Mutating a nanobody against a bacterial luciferase-like domain-containing protein

The nanobody covered a varied surface of its target, a bacterial luciferase-like domain-containing protein: a loop bearing a tryptophan and a leucine, a helix rich in charged side chains, a more hydrophobic helix, and neighboring strands. All complexes described here were modeled, and the binding outcomes were predicted from those models rather than measured.

Target sequence: MEQLGKTTRPIGIHSPGFVATTDAEAQETLWPHYQTMFGRLGRERGWLPTTKDRYLEEIHHGSLYVGSPETVAKKIATTMRDLKIQRFDMKYSTGPVPHQALLTCIQLYGEKVIPMVHELLKA

Starting nanobody: QVQLVESGGGLVQAGGSLRLSCAASGRTFSLLEMGWFRQAPGKERESVAAISSGGGYTHYADSVKGRFTISRDNSKNTVYLQMNSLKPEDTAVYYCAALSRINYDGDGPTFYWGQGTQVTVSS

Numbering is sequential along each chain and follows no antibody scheme. Of the nanobody's three binding loops, CDR1 lay against target Ile11 and Leu83, CDR2 hydrogen-bonded to target Glu57 and Glu58, and CDR3 stretched from the target's strands to its Trp47. Each mutant was made from, and compared with, the working design, meaning the best one so far.

The first mutant was E33W+G56R+L99Y. Binder Glu33 had formed a salt bridge with target Arg54 and a hydrogen bond to Trp47, the Gly56 backbone had bonded to target Glu57, and Leu99 had rested on target Trp47. Predicted affinity decreased sharply. No reliable pose emerged, so lost polar contacts and crowding by larger side chains were only possible explanations.

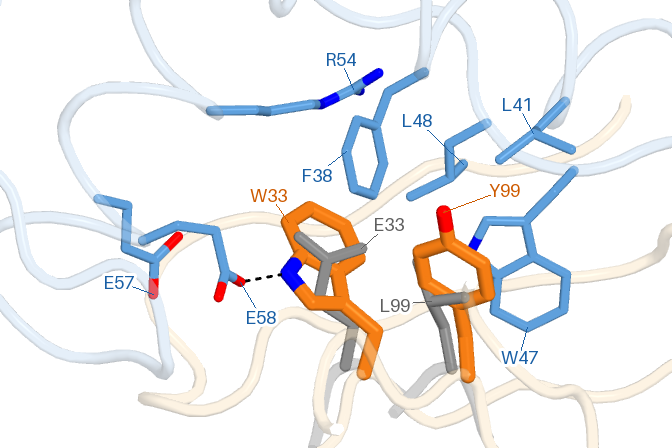
E33W and L99Y near target Trp47 and Arg54, with old side chains gray, new ones orange and target residues blue. Throughout, dashed lines are the polar contacts of just the one model drawn; only those that persist from model to model count as bonds in the text.

L99I+R101F+G106P altered CDR3, where Leu99 touched target Trp47 and the Gly106 backbone bonded to target Lys91. Binder Arg101 lay against target Pro16 and Phe38, with polar links to Tyr34 and Glu58. The mutant ranked about the same and was not kept. Phe101 retained only the packing, Pro106 lost the bond, and Ile99 added target Leu41. Arginine's polar links may have been dispensable, or their loss offset.

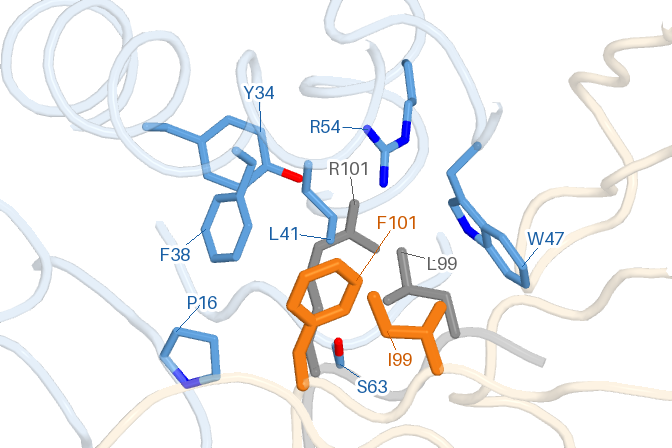
R101F and L99I near target Pro16, Phe38, Leu41 and Trp47.

M34A+S52Y+G108N replaced Ser52, a CDR2 hydrogen-bond partner of target Glu57, and two residues that grazed target Trp47 and Lys91, respectively. It was predicted to bind more weakly. Tyr52 bonded to target Arg54 and leaned on Glu57, while the other two stayed marginal. A ring may have been too bulky at position 52, though shortening Met34, which usually faces a nanobody's core, could also have hurt.

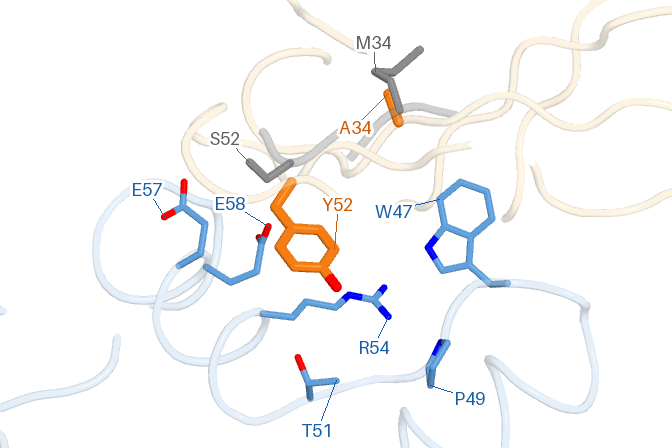
S52Y and M34A with target Trp47, Arg54 and Glu57.

Before S53H+Y57R+I102Q, binder Ser53 bonded to target Glu58, Tyr57 covered target Arg54 and Glu57, and Ile102 nestled against target Ile13, Ser15 and Ser63. The combination was computed to be strongly unfavorable. The nanobody could not be placed with confidence. Putting an arginine beside target Arg54, or a polar amide in place of isoleucine, might have contributed.

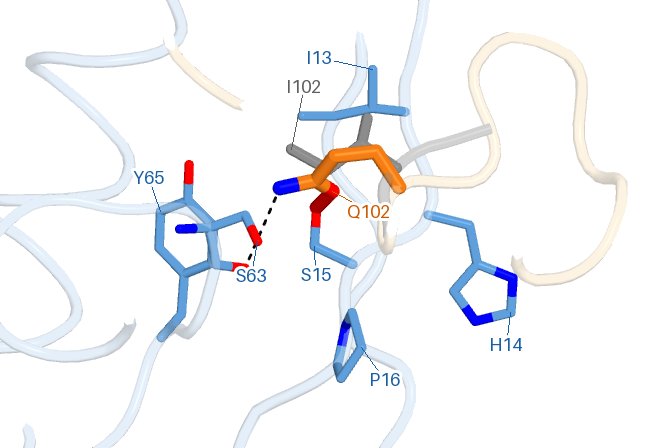
I102Q with target Ile13, Ser15 and Ser63.

R101F+I102Y+G106P changed that same isoleucine, along with the arginine on target Phe38 and the glycine bonded to target Lys91. Predicted affinity was essentially unchanged, and the starting design stayed. Phe101 again covered target Pro16 and Phe38, Tyr102 kept only target Ile13, Pro106 lost contact, and binder Asn103 lost its backbone bond to target His14. This stretch of CDR3 seemed fairly tolerant.

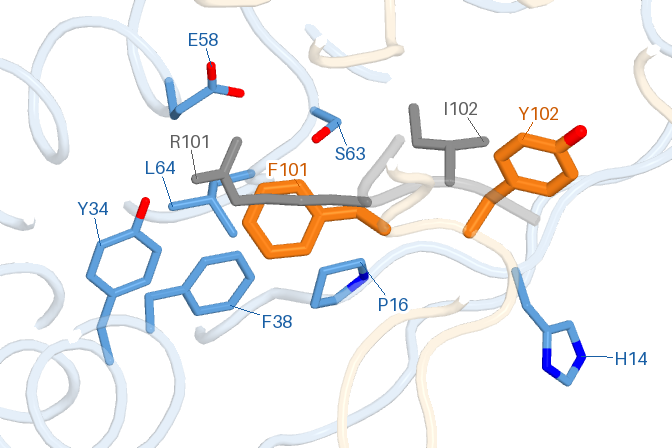
R101F and I102Y near target His14, Pro16 and Phe38.

G35T+S53M+Y104W replaced the serine bonded to target Glu58, plus Gly35 and Tyr104, which brushed target Trp47 and the Ile11 to His14 stretch, respectively. It ranked lower. All three made new packing: Thr35 on target Trp47, Met53 on target Glu58 and Gly62, and Trp104 around target Phe38. However, binder positions 33 and 53 lost hydrogen bonds, a cost the packing perhaps failed to repay.

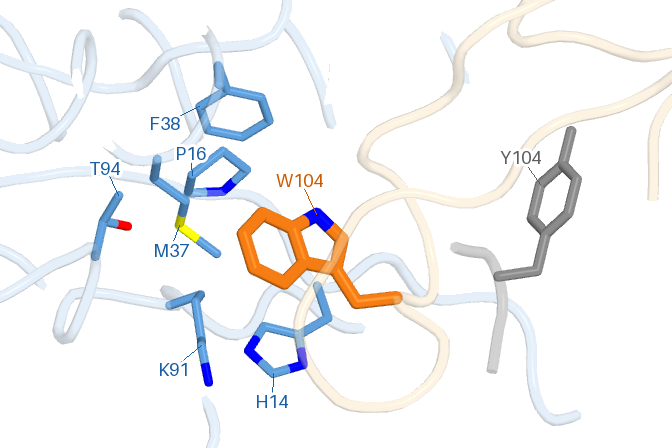
Y104W near target Pro16, Met37, Phe38 and Lys91, with the old binder laid onto the new pose.

S52M+G55F changed two CDR2 residues facing target Glu57, the serine bonded to it and the glycine just within reach. The mutant was predicted to bind far more weakly. It gave no dependable structure, but large hydrophobic groups plausibly fitted poorly beside a carboxylate, which needs water or hydrogen-bond donors.

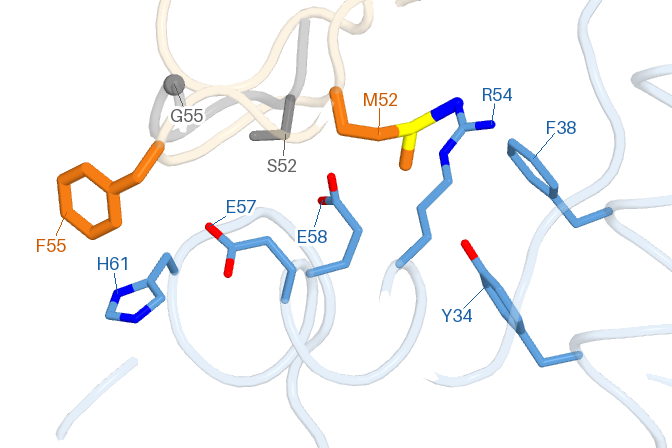
S52M and G55F with target Glu57, Glu58 and His61.

F111I exchanged a CDR3 ring lying against target Arg45 and Trp47 for a smaller, branched side chain. Predicted affinity increased greatly, and this became the working design. Ile111 kept both partners. Elsewhere, hydrogen bonds appeared from binder Arg27 to target Leu83 and from the Ser53 backbone to target Glu58, while binder Glu33 lost its bond to target Trp47. Isoleucine may have let the whole nanobody seat better, although the local contacts did not explain so large a gain.

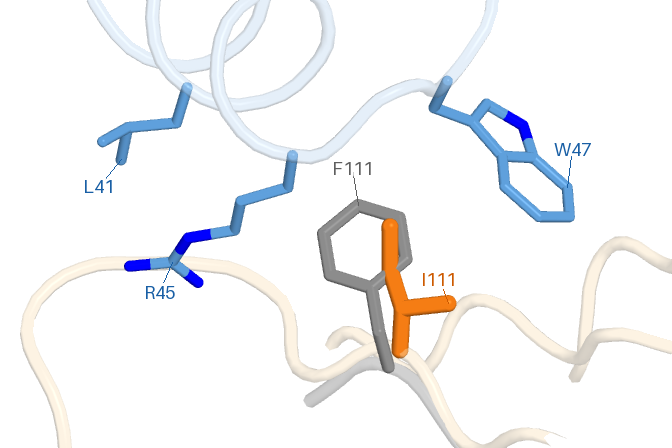
F111I beside target Leu41, Arg45 and Trp47.

S52G+S53A+T110E removed the CDR2 hydroxyls bonded to target Glu57 and Glu58 and replaced a CDR3 threonine that skimmed target Arg45. It was computed to be favorable and was carried forward. Ala53 kept a backbone bond to target Glu58, and the backbones of binder Gly54 and Gly55 now bonded to target Glu57. Glu110 had no stable partner. Smaller side chains probably let the loop's amides gather around the carboxylate.

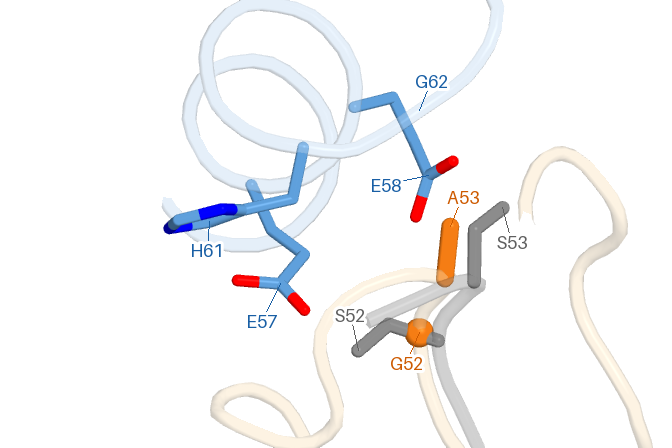
S53A and S52G beside target Glu57 and Glu58.

G52D put an acid where the new glycine had only light contact with target Glu57 and Glu58. It ranked far lower. Asp52 made no firm contact, and binder Glu33 shifted its packing from target Arg54 to Trp47 and Leu48. Both added volume and repulsion from the target's glutamates were likely causes.

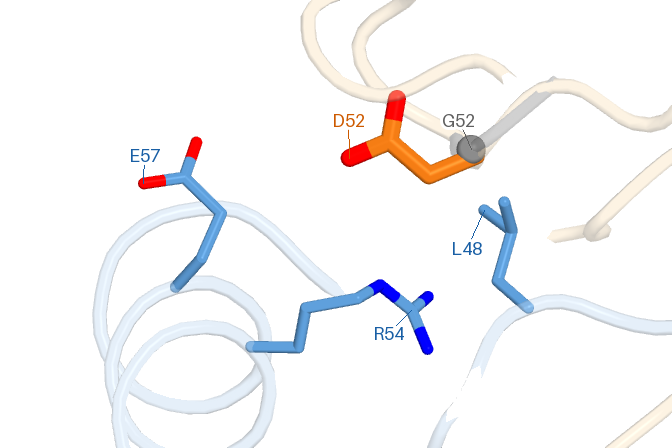
G52D near target Leu48, Arg54 and Glu57, with the old binder laid onto the new pose.

G54T+G56Q+Y57Q replaced two glycines whose backbones bonded to target Glu57 and the tyrosine spanning target Asp53, Arg54 and Glu57. Predicted affinity decreased steeply. Thr54 still bonded to target Glu57, but Gln56 scarcely reached it, and Gln57 retained only target Arg54. The loop may have needed glycine's backbone freedom, tyrosine's broad face, or both.

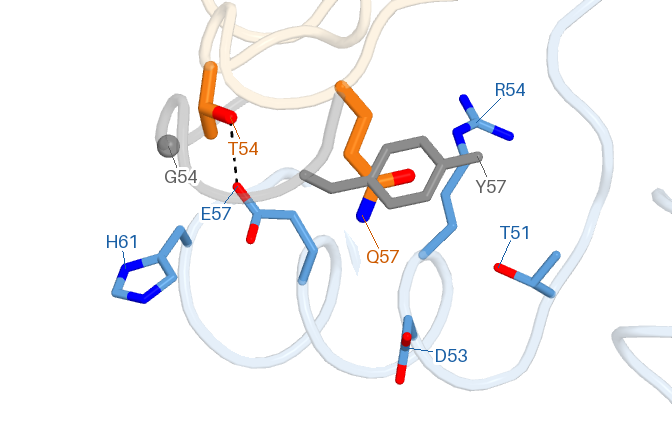
Y57Q and G54T with target Asp53, Arg54, Glu57 and His61.

In D105Q+P109Y, both in CDR3, the aspartate had no lasting contact, while the proline touched target Phe38 and made a backbone bond to Arg45. The mutant was predicted to bind more tightly and became the working design. Tyr109 kept those contacts, added target Leu41, Gly42 and Trp47, and hydrogen-bonded to Arg54. CDR3's backbone bonds to target His14 and Lys91 also rearranged. As Gln105 remained unengaged, a ring filling hydrophobic space was the likelier cause, though it was never tested alone.

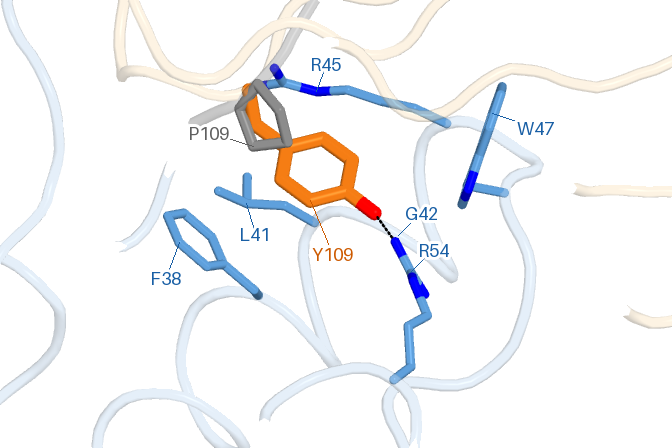
P109Y among target Phe38, Leu41, Gly42, Trp47 and Arg54.

A97I enlarged an alanine that met target Trp47 at the base of CDR3. The change was computed to be unfavorable. Ile97 gained no new partner, and contacts shifted elsewhere, with binder Arg101 losing its backbone bond to target Lys91. Alanine had probably filled the available room already.

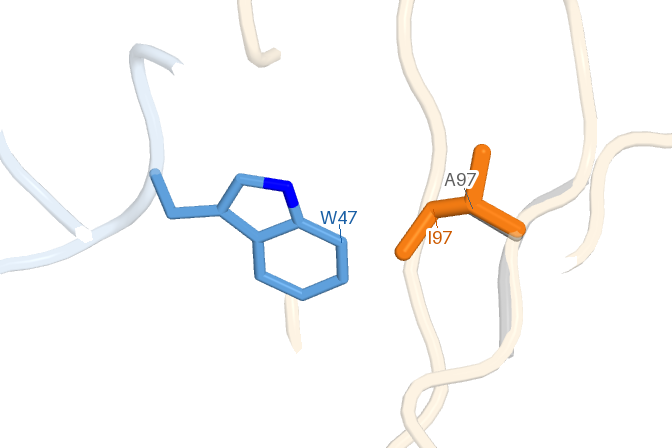
A97I against target Trp47.

G52S restored the original serine where glycine sat lightly beside target Glu57 and Glu58. Predicted affinity decreased. Ser52 regained its hydrogen bond to target Glu57, but binder Ala53 lost its backbone bond to target Glu58. This reversal isolated a preference for glycine, and suggested that even a small side chain obstructed the backbone's approach.

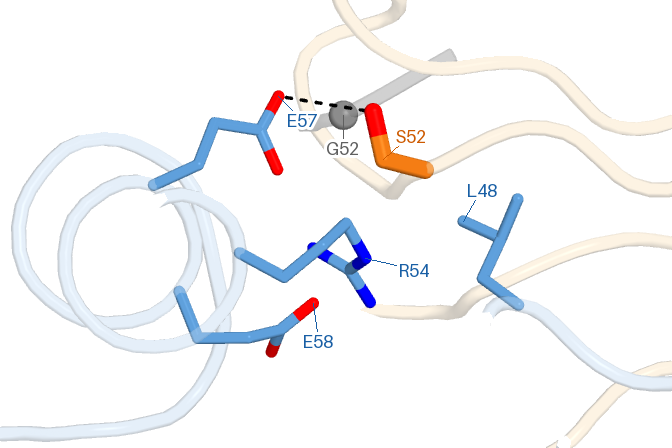
G52S near target Arg54, Glu57 and Glu58.

G35L+L99F enlarged two residues at target Trp47, which the glycine had grazed and the leucine had pressed against. The mutant ranked lower. Phe99 still met the tryptophan, but binder Ala97 no longer did, and Leu35 only brushed target Leu48. Extra bulk here seemed to displace existing packing.

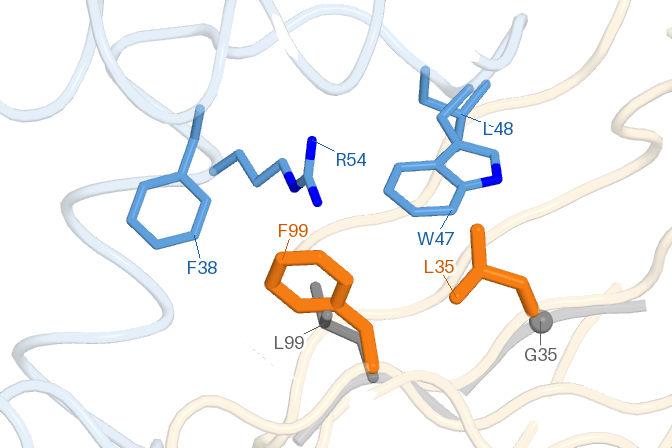
L99F and G35L around target Trp47 and Leu48.

S30N+G54D changed a CDR1 serine loosely touching target His61 and Leu83, and a glycine backbone-bonded to target Glu57. It was predicted to bind more weakly. Asn30 stayed peripheral, while Asp54 bonded to target His61 but traded the bond with Glu57 for a close approach of like charges. That repulsion probably outweighed the new contact.

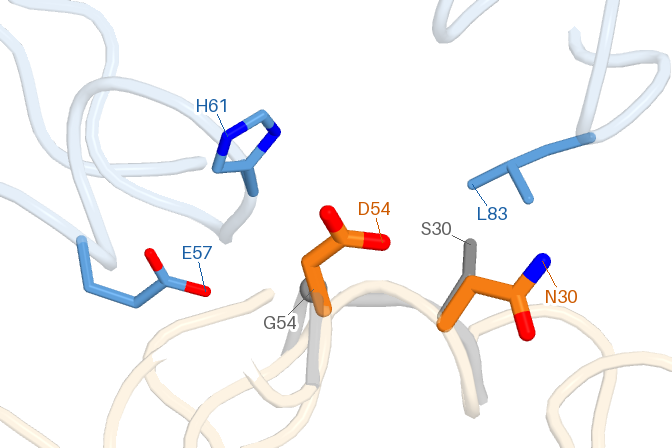
G54D and S30N with target Glu57, His61 and Leu83.

D107E lengthened a CDR3 acid that lay on target Leu41 and formed a salt bridge with Arg45. The mutation was computed to be about neutral and was not adopted. Glu107 preserved both interactions, suggesting that either length served, although some CDR3 contacts elsewhere were lost.

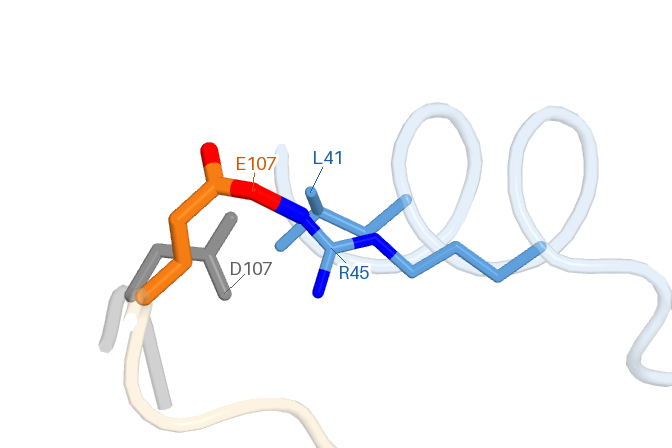
D107E beside target Leu41 and Arg45.

The best design overall carried S52G+S53A+D105Q+P109Y+T110E+F111I. It ranked far higher than the start, and its interface was modeled with confidence.

Final nanobody: QVQLVESGGGLVQAGGSLRLSCAASGRTFSLLEMGWFRQAPGKERESVAAIGAGGGYTHYADSVKGRFTISRDNSKNTVYLQMNSLKPEDTAVYYCAALSRINYQGDGYEIYWGQGTQVTVSS

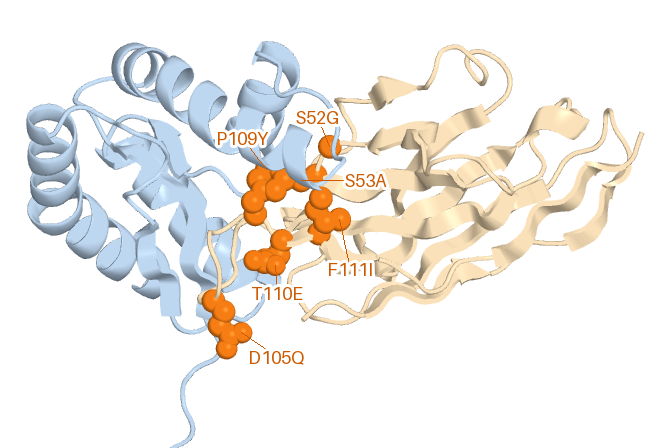
The final complex, with the target pale blue, the binder pale orange and side chains that differ from the start as orange spheres.

Around target Trp47 and the adjoining helix, the predictions favored hydrophobic side chains of well-matched size: alanine at binder position 97, leucine or perhaps isoleucine at 99, isoleucine at 111, and tyrosine at 109, where there was room for a ring with a polar tip. Either acid at binder position 107 paired with target Arg45. Binder Arg101, Ile102 and Tyr104 covered the target's strands, with aromatic replacements tolerated at the first two.

At the charged helix, the predictions favored a compact CDR2, with Gly52, Ala53 and glycines at 54 to 56 letting the backbone bond to target Glu57 and Glu58, while binder Glu33 and Tyr57 held target Arg54. They argued against bulky or acidic side chains at binder positions 52 to 56, and against enlarging positions 35, 97 and 99 beside the tryptophan, though much of that evidence came from combined mutations.